Editing a nanobody against a GatB/YqeY domain-containing protein

The starting design is a nanobody set against a mostly helical site on a GatB/YqeY domain-containing protein from an Acidobacteriota bacterium. Every structure and binding verdict here is computed, with no experiment behind it. Residues are numbered sequentially along each chain, without an antibody numbering scheme.

Target: MKSREKTTVNVLRMILSDLHNRKIAAGEDLDKEQIVAALRTAVKQRREAAEQFSQGGRQDRAEAELGEIEVIKAYLPKLLESDELSAAVDEAIANTGASLPSDMGKVMGQLMSRYQGRVDGKLANALVRQRLAG

Starting nanobody: QVQLVESGGGSAQPGGSLRLSCAVSGSILFILFLGWFRQAPGKQRELVARISAADGDTNYADSVKGRFTISRDNGWNTVYLQSNSLKPEDSAVYYCNVEAASLADFEEHNYWGQGTQVTVSS

Folding the sequences together gives this model.
């Protein structure tokens, strides 16, 4: 029962140590975007470790890494839901004046900047591509 | 800064119920634990109930098990104590407690509310 609680607390404390070190290295307070980026990096690193453990036959360690990802995800910004994302995509297209598939980059750039980590990039890309087709 | 504001205290008859609430606000990065402590006159402050923010595991003082329930609202930064079957021995000032990492220094701190009085008539 308590082993998940200990793992959760340990993961959070490791993240706190990393954030503390990043603040020292920067010489200034971290803003929310920098904190979110650090959390997403921590997720990415654990996903990569889980793949390596699984390929090496260590499924128990792979599952431990995946469990730690779920802890970190609890503190990441909540993603836009389907209807919110669709509206955000339409807004970004209008604001950038995009009309052609070659405009994808500027639409995605504004979308990601405006919503700061709340956008599922794969879903957003599909929607923007759909809107700009033809 | 972090602030904890308790509410829901007051007077009750033996066998009655009160629901205590604590609103948590301020520059918090992670909440690790939320809890309720109490202090009766002439006594030391004691743990009543505690809940882990991450997995929801709870811990209760023996004197309140089966009568009190700690809970929280997901994503709302509020912790509750449902206090049923109240006894005169439950009369105390109840304090909200949060163990959390601060956005200001990325360190763990214990934060305390101002306290709310619960009085159960004898």
């Amino acid at each position: 029962m308590k082993s998940r609680e200990k793992t959760t607390v340990n993961v959070l404390r490791m993240i706190l140590s990393d954030l503390h070190n990043r603040k020292i290295a920067a010489g200034e307070d971290l803003d929310k975007e920098q904190i979110v980026a650090a959390l997403r990096t921590a997720v990415k690193q654990r996903r990569e470790a889980a793949e390596q453990f699984s390929q090496g036959g260590r499924q128990d360690r792979a599952e431990a890494e995946l469990g730690e990802i779920e802890v970190i995800k609890a503190y990441l910004p909540k993603l836009l839901e389907s209807d919110e994302l669709s509206a955000a995509v339409d807004e970004a297209i209008a604001n950038t004046g995009a009309s052609l598939p070659s405009d994808m980059g500027k639409v995605m750039g504004q979308l990601m900047s405006r919503y700061q980590g709340r956008v599922d990039g794969k879903l957003a890309n599909a929607l923007v591509r759909q809107r700009l087709a033809g | 800064q972090v602030q904890l504001v308790e509410s829901g205290g007051g007077s009750a008859q033996p066998g009655g119920s009160l629901r205590l609430s604590c609103a948590v606000s301020g520059s918090i990065l992670f909440i690790l634990f939320l809890g309720w402590f109490r202090q009766a006159p002439g006594k030391q402050r004691e743990l009543v109930a505690r809940i882990s923010a991450a997995d929801g595991d709870t811990n209760y003082a023996d004197s309140v098990k089966g009568r009190f329930t700690i809970s929280r609202d997901n994503g709302w930064n509020t912790v509750y104590l449902q206090s049923n079957s109240l006894k005169p021995e439950d009369s105390a000032v109840y304090y909200c407690n949060v163990e959390a990492a601060s956005l200001a220094d990325f360190e763990e701190h214990n934060y305390w509310g101002q306290g709310t009085q619960v009085t159960v008539s004898s």

In CDR1, F30, L32 and F33 cover a largely hydrophobic stretch of the target that includes V9, L12, I15, L16 and Y75. CDR2 lies by target E5 and T8, with its acidic D55 and D57 close to the like charge of E5. In CDR3, E99 and E108 form salt bridges with target R13, and F106 rests among target L19, H20, K23, L30 and I35. Each candidate is made from the best design so far, called the parent sequence.

The first edit is L32F, at a CDR1 leucine that touches target L12. On this prediction, it would make binding stronger. The phenylalanine keeps L12 and also reaches target V9, so the larger ring probably covers more hydrophobic surface. L32F is carried forward.

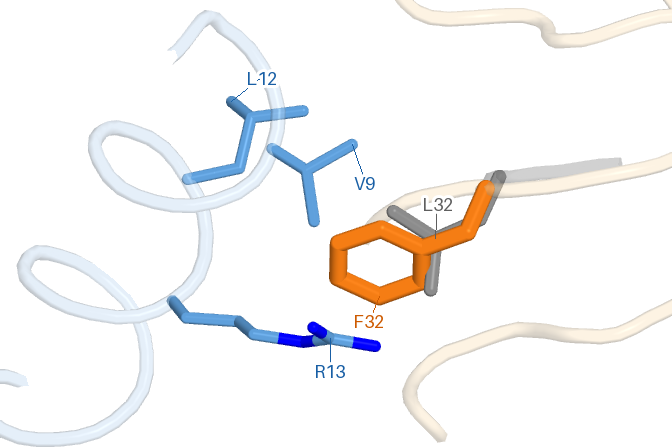
L32F beside target V9, L12 and R13, with the old side chain gray, the new one orange and target residues blue. Here and below, any dashes link polar atoms that lie close in one sampled model; the discussion ignores those that don't recur across predictions.

F30R/E107F/E108I changes three contacts. Binder F30 lies against target L12, I15, L16, L39 and Y75, E107 hydrogen-bonds to target H20, and E108 pairs with target R13. In this variant, the predicted association is far weaker than in the parent sequence. No reliable pose emerges. A charge in a hydrophobic patch and the loss of two polar contacts could each be responsible.

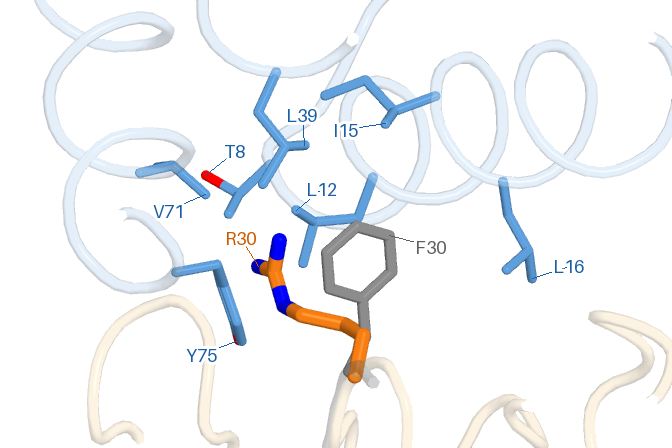
F30R, laid onto the parent's pose, among target L12, I15, L16, L39 and Y75.

F30I alone replaces the ring in that same patch with a smaller, branched side chain. The calculation suggests it probably impairs binding. The model finds no dependable placement, perhaps because this parent relies on the ring's reach to hold CDR1 in place.

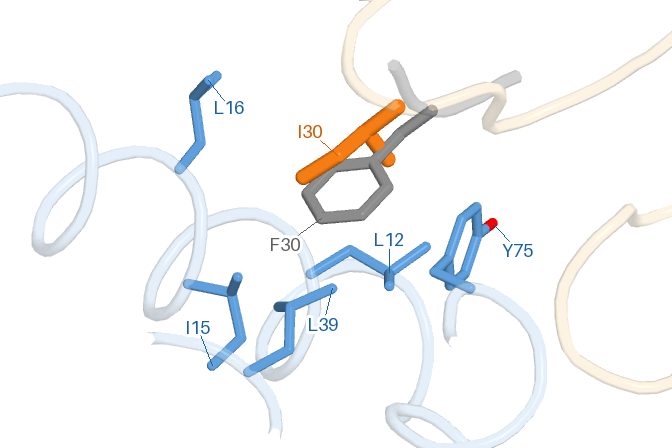
F30I near target L12, I15, L16, L39 and Y75.

A104S/E108D alters CDR3, where the A104 backbone hydrogen-bonds to target K23 and E108 pairs with target R13. Computationally, this binder compares very unfavorably with the parent sequence. Its pose is uncertain. Aspartate keeps the charge but may be too short for the salt bridge, though the serine could also be at fault.

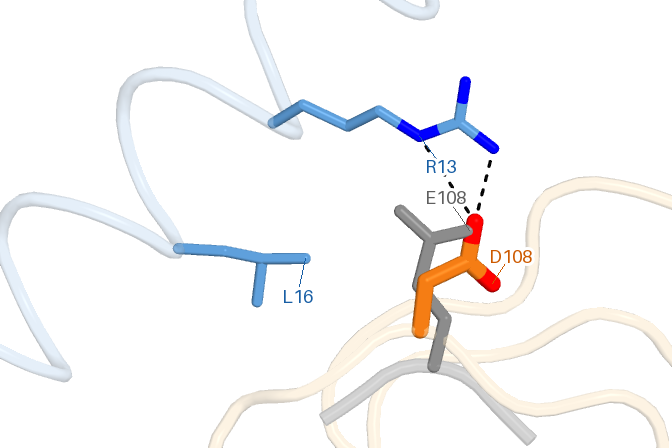
E108D beside target R13 and L16.

F30A/I31W/F106L edits the CDR1 ring, the neighboring isoleucine whose backbone bonds to target Y75, and the CDR3 ring against target L19, K23, L30 and I35. Set against the parent sequence, its modelled binding is judged far worse. No convincing complex results. Shrinking two aromatic contacts while adding a bulky tryptophan offers several possible causes.

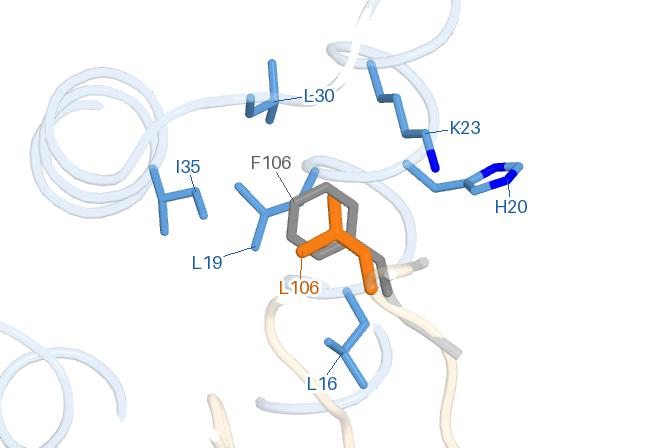
F106L among target L16, L19, H20, K23, L30 and I35.

F30M/A54L/E107S touches all three loops: F30 in its hydrophobic patch, A54 against target T8, and E107 bonded to target H20. Once these edits are in the sequence, affinity is expected to be much lower. The placement is again unresolved. Flexible methionine may substitute poorly for the ring, or leucine may crowd CDR2. The parent sequence still carries only L32F.

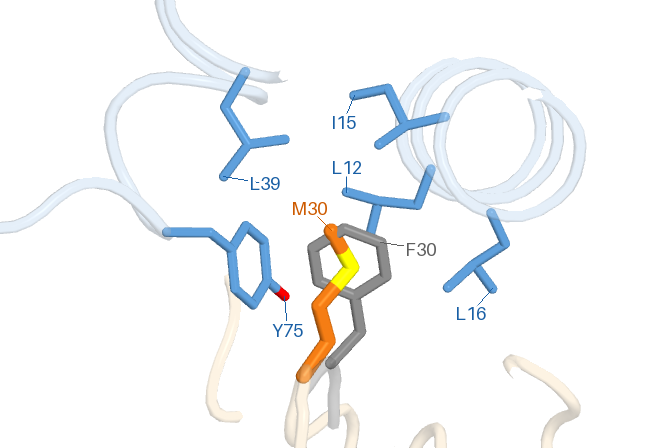
F30M near target L12, I15, L16, L39 and Y75.

S52T/A100G changes a CDR2 and a CDR3 residue, neither in steady contact with the target. On this prediction, the pair would strengthen binding. T52 only grazes target E5 and T8, and G100 makes no lasting contact. Elsewhere, binder R50 gains a salt bridge to target E5, and binder L29 and F30 reach target I35 and L19, respectively. Binder A54 leaves target T8, and F106 leaves target I35. The loops seem to settle differently, though neither edit can be credited alone. Both are kept.

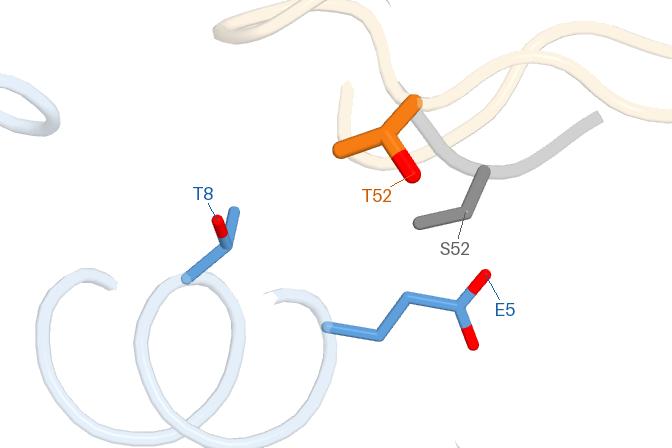
S52T beside target E5 and T8.

D55T replaces a CDR2 aspartate that now forms a salt bridge with target R4. In this variant, the computed attachment is stronger than in the parent sequence. Threonine rests against R4 without the charge pairing, and binder F106 gains target L16. Removing one acid from a loop near target E5 may relieve enough repulsion to outweigh the lost bridge. D55T is carried forward.

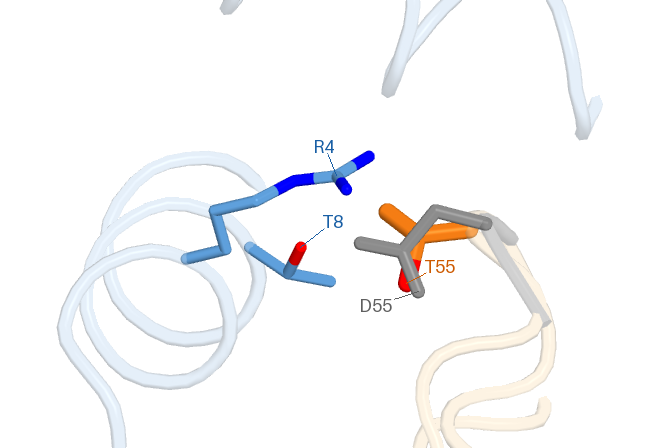
D55T beside target R4 and T8.

I31P changes the CDR1 residue whose backbone hydrogen-bonds to target Y75. By the model, it probably makes little difference to binding. Proline preserves the bond and adds contact with the tyrosine, while binder F106 loses target L16. These changes may offset each other, and the edit is not adopted.

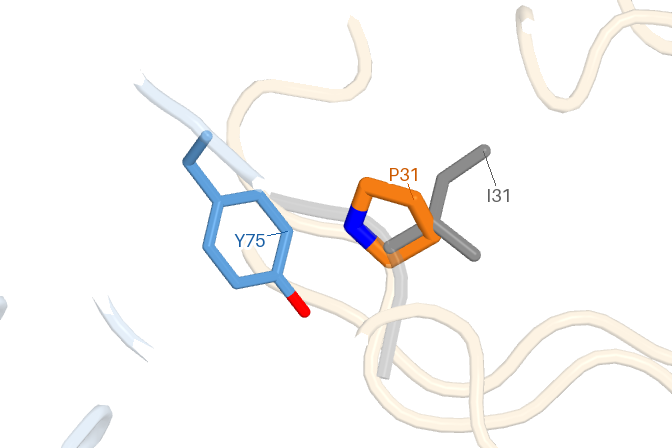
I31P beside target Y75.

F30I is tried on the current parent sequence, where the ring touches target L12, I15, L16, L19, L39 and Y75. Computationally, this binder binds about as well as the parent. Isoleucine retains only L12 and Y75, yet the earlier penalty is gone. The intervening edits may have made the interface less dependent on the ring. F30 stays for now.

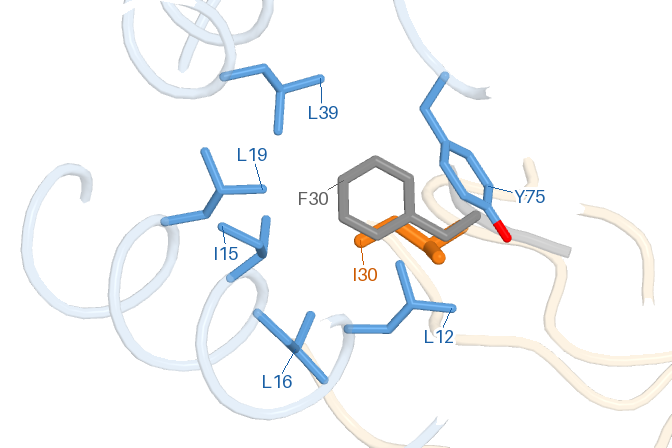
F30I among target L12, I15, L16, L19, L39 and Y75.

L29I/F32W/T52A edits binder L29 against target I35, F32 against target V9, L12 and L16, and T52, now against target T8. In comparison with the parent sequence, its predicted binding is judged much poorer. I29 and W32 keep the same partners, while A52 loses T8 and only brushes target E5. That loss or an awkward fit of tryptophan could matter, but the contacts do not explain so large a drop.

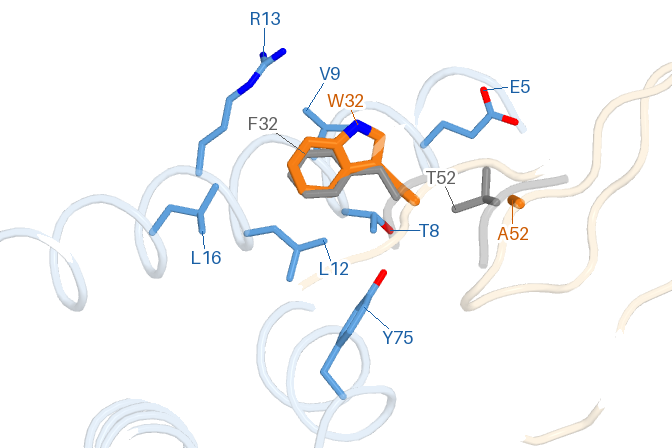
F32W and T52A with target E5, T8, V9, L12, R13, L16 and Y75.

L29S/F30I/I31P rewrites three consecutive CDR1 residues, which contact target I35, the patch around target L12, and target Y75, respectively. With these edits in place, affinity is predicted to be higher. S29 has no steady partner, I30 touches target L12 and Y75, and P31 both bonds to and rests on Y75. Binder N59 gains contact with target K2 and a hydrogen bond to target E5. Since F30I and I31P were each about neutral on this parent, either the serine or the combination probably helps the nanobody reseat. All three are carried forward.

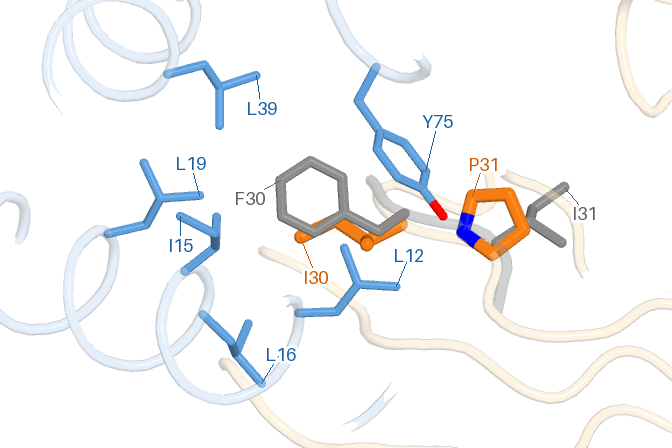
F30I and I31P with target L12, I15, L16, L19, L39 and Y75.

F32D/A53V/D57R changes binder F32 on target V9 and L12, A53 at the edge of target Y75, and D57, which pairs with target R4. On this prediction, the edits would make binding far weaker. No trustworthy pose is found. Placing an acid on hydrophobic surface and turning a salt bridge into a meeting of positive charges are both plausible causes.

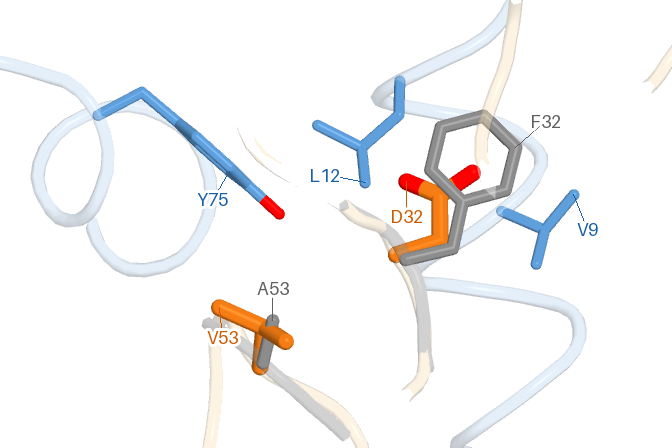
F32D and A53V, laid onto the parent's pose, near target V9, L12 and Y75.

F33Y adds a hydroxyl to the CDR1 ring against target E5 and V9. In this variant, modelled binding is weaker than in the parent sequence. Tyrosine keeps both partners, but binder T58 loses its backbone hydrogen bond to target K2, and N59 loses target E5. The hydroxyl may disturb how the neighboring CDR2 meets the target.

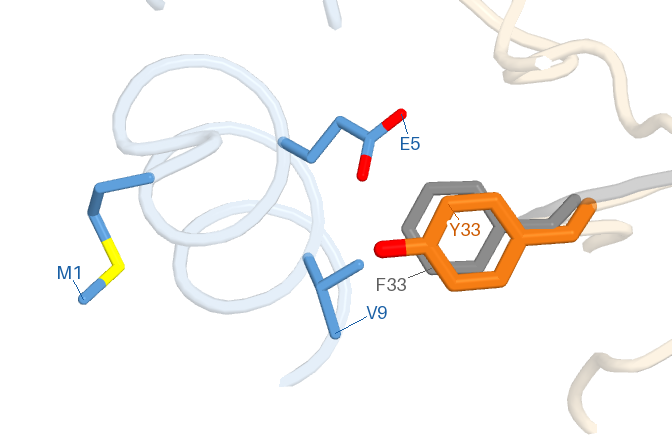
F33Y beside target M1, E5 and V9.

I30F/F33R edits binder I30, against target L12 and Y75, and the same ring on target E5 and V9. The pair probably impairs binding, according to the calculation. F30 touches target L19, L39 and Y75, while R33 forms a salt bridge with target E5 but gives up V9. Binder N59 loses target K2 and E5. As with tyrosine, a polar group at 33 may unsettle N59, although I30F could contribute.

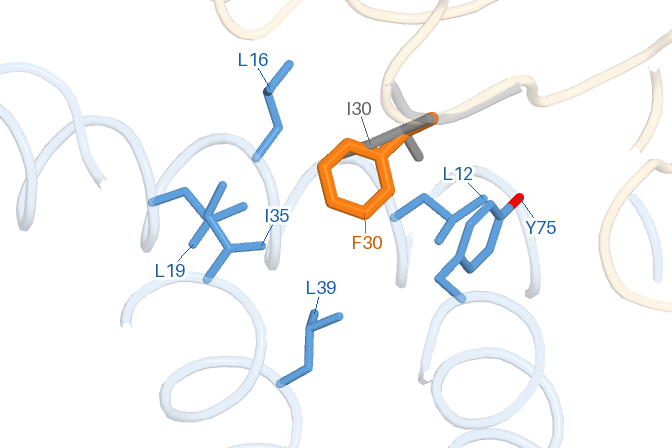
I30F among target L12, L16, L19, I35, L39 and Y75.

P31I/T52S restores two starting residues, replacing the proline on target Y75 and the threonine on target T8. Computationally, this binder fares worse than the parent sequence. I31 keeps only the backbone bond, and S52 has no steady contact. CDR1 gains contacts with target R13 and L16, but binder T58 and N59 lose their hydrogen bonds to target K2 and E5. The extra CDR1 contact apparently fails to make up for these losses.

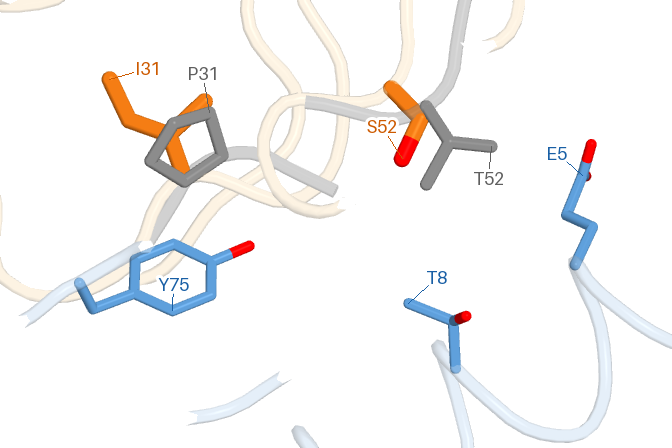
P31I and T52S with target E5, T8 and Y75.

A54V enlarges a CDR2 alanine now lying against target V71 and Y75. Measured against the parent sequence in the model, its binding is judged far worse. Valine touches target A74 and Y75 instead. Binder F32 and T55 gain contacts, but T52 loses target T8, and N59 loses target K2 and its hydrogen bond to E5. The two added methyl groups probably push CDR2 out of position.

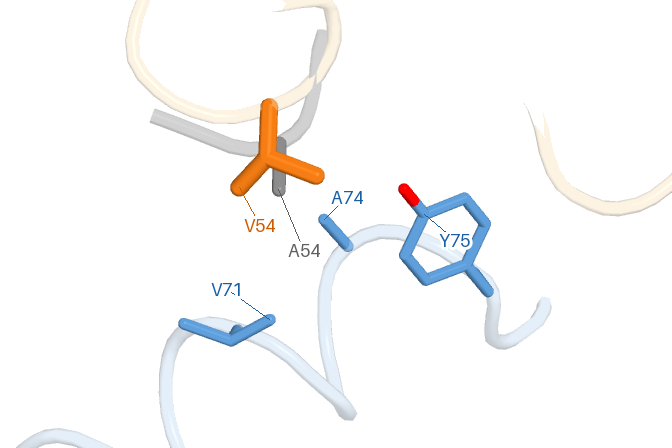
A54V beside target V71, A74 and Y75.

The best design overall is the L29S/F30I/I31P candidate, which also carries L32F, S52T, D55T and A100G. It is predicted to bind far better than the start, with a well-defined interface.

Final nanobody: QVQLVESGGGSAQPGGSLRLSCAVSGSISIPFFLGWFRQAPGKQRELVARITAATGDTNYADSVKGRFTISRDNGWNTVYLQSNSLKPEDSAVYYCNVEGASLADFEEHNYWGQGTQVTVSS

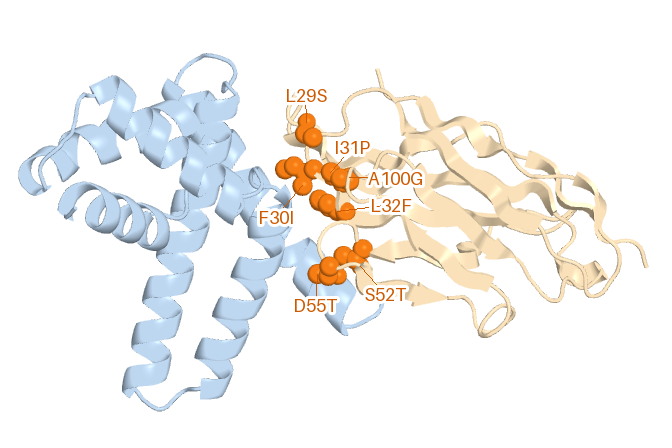
The final complex, with the target pale blue, the binder pale orange and side chains that differ from the start as orange spheres.

The predictions favor hydrophobic cover of target V9, L12 and Y75, supplied by phenylalanines at binder 32 and 33, isoleucine at 30 and proline at 31, with framework W76 also against Y75. The best residue at 30 depends on its surroundings. In CDR3, A101, L103 and F106 cover the surface around target L16 and L19, and E108 pairs with target R13.

In CDR2, the predictions favor threonines at 52 and 55, a small alanine at 54, and polar partners for the target's N-terminal end: R50 and N59 for E5, D57 for R4, and the T58 backbone for K2. They disfavor extra bulk at 54 and a hydroxyl at 33. Charges at 30, 32 or 33 and replacements of E108 also look best avoided, although those were tried only alongside other edits.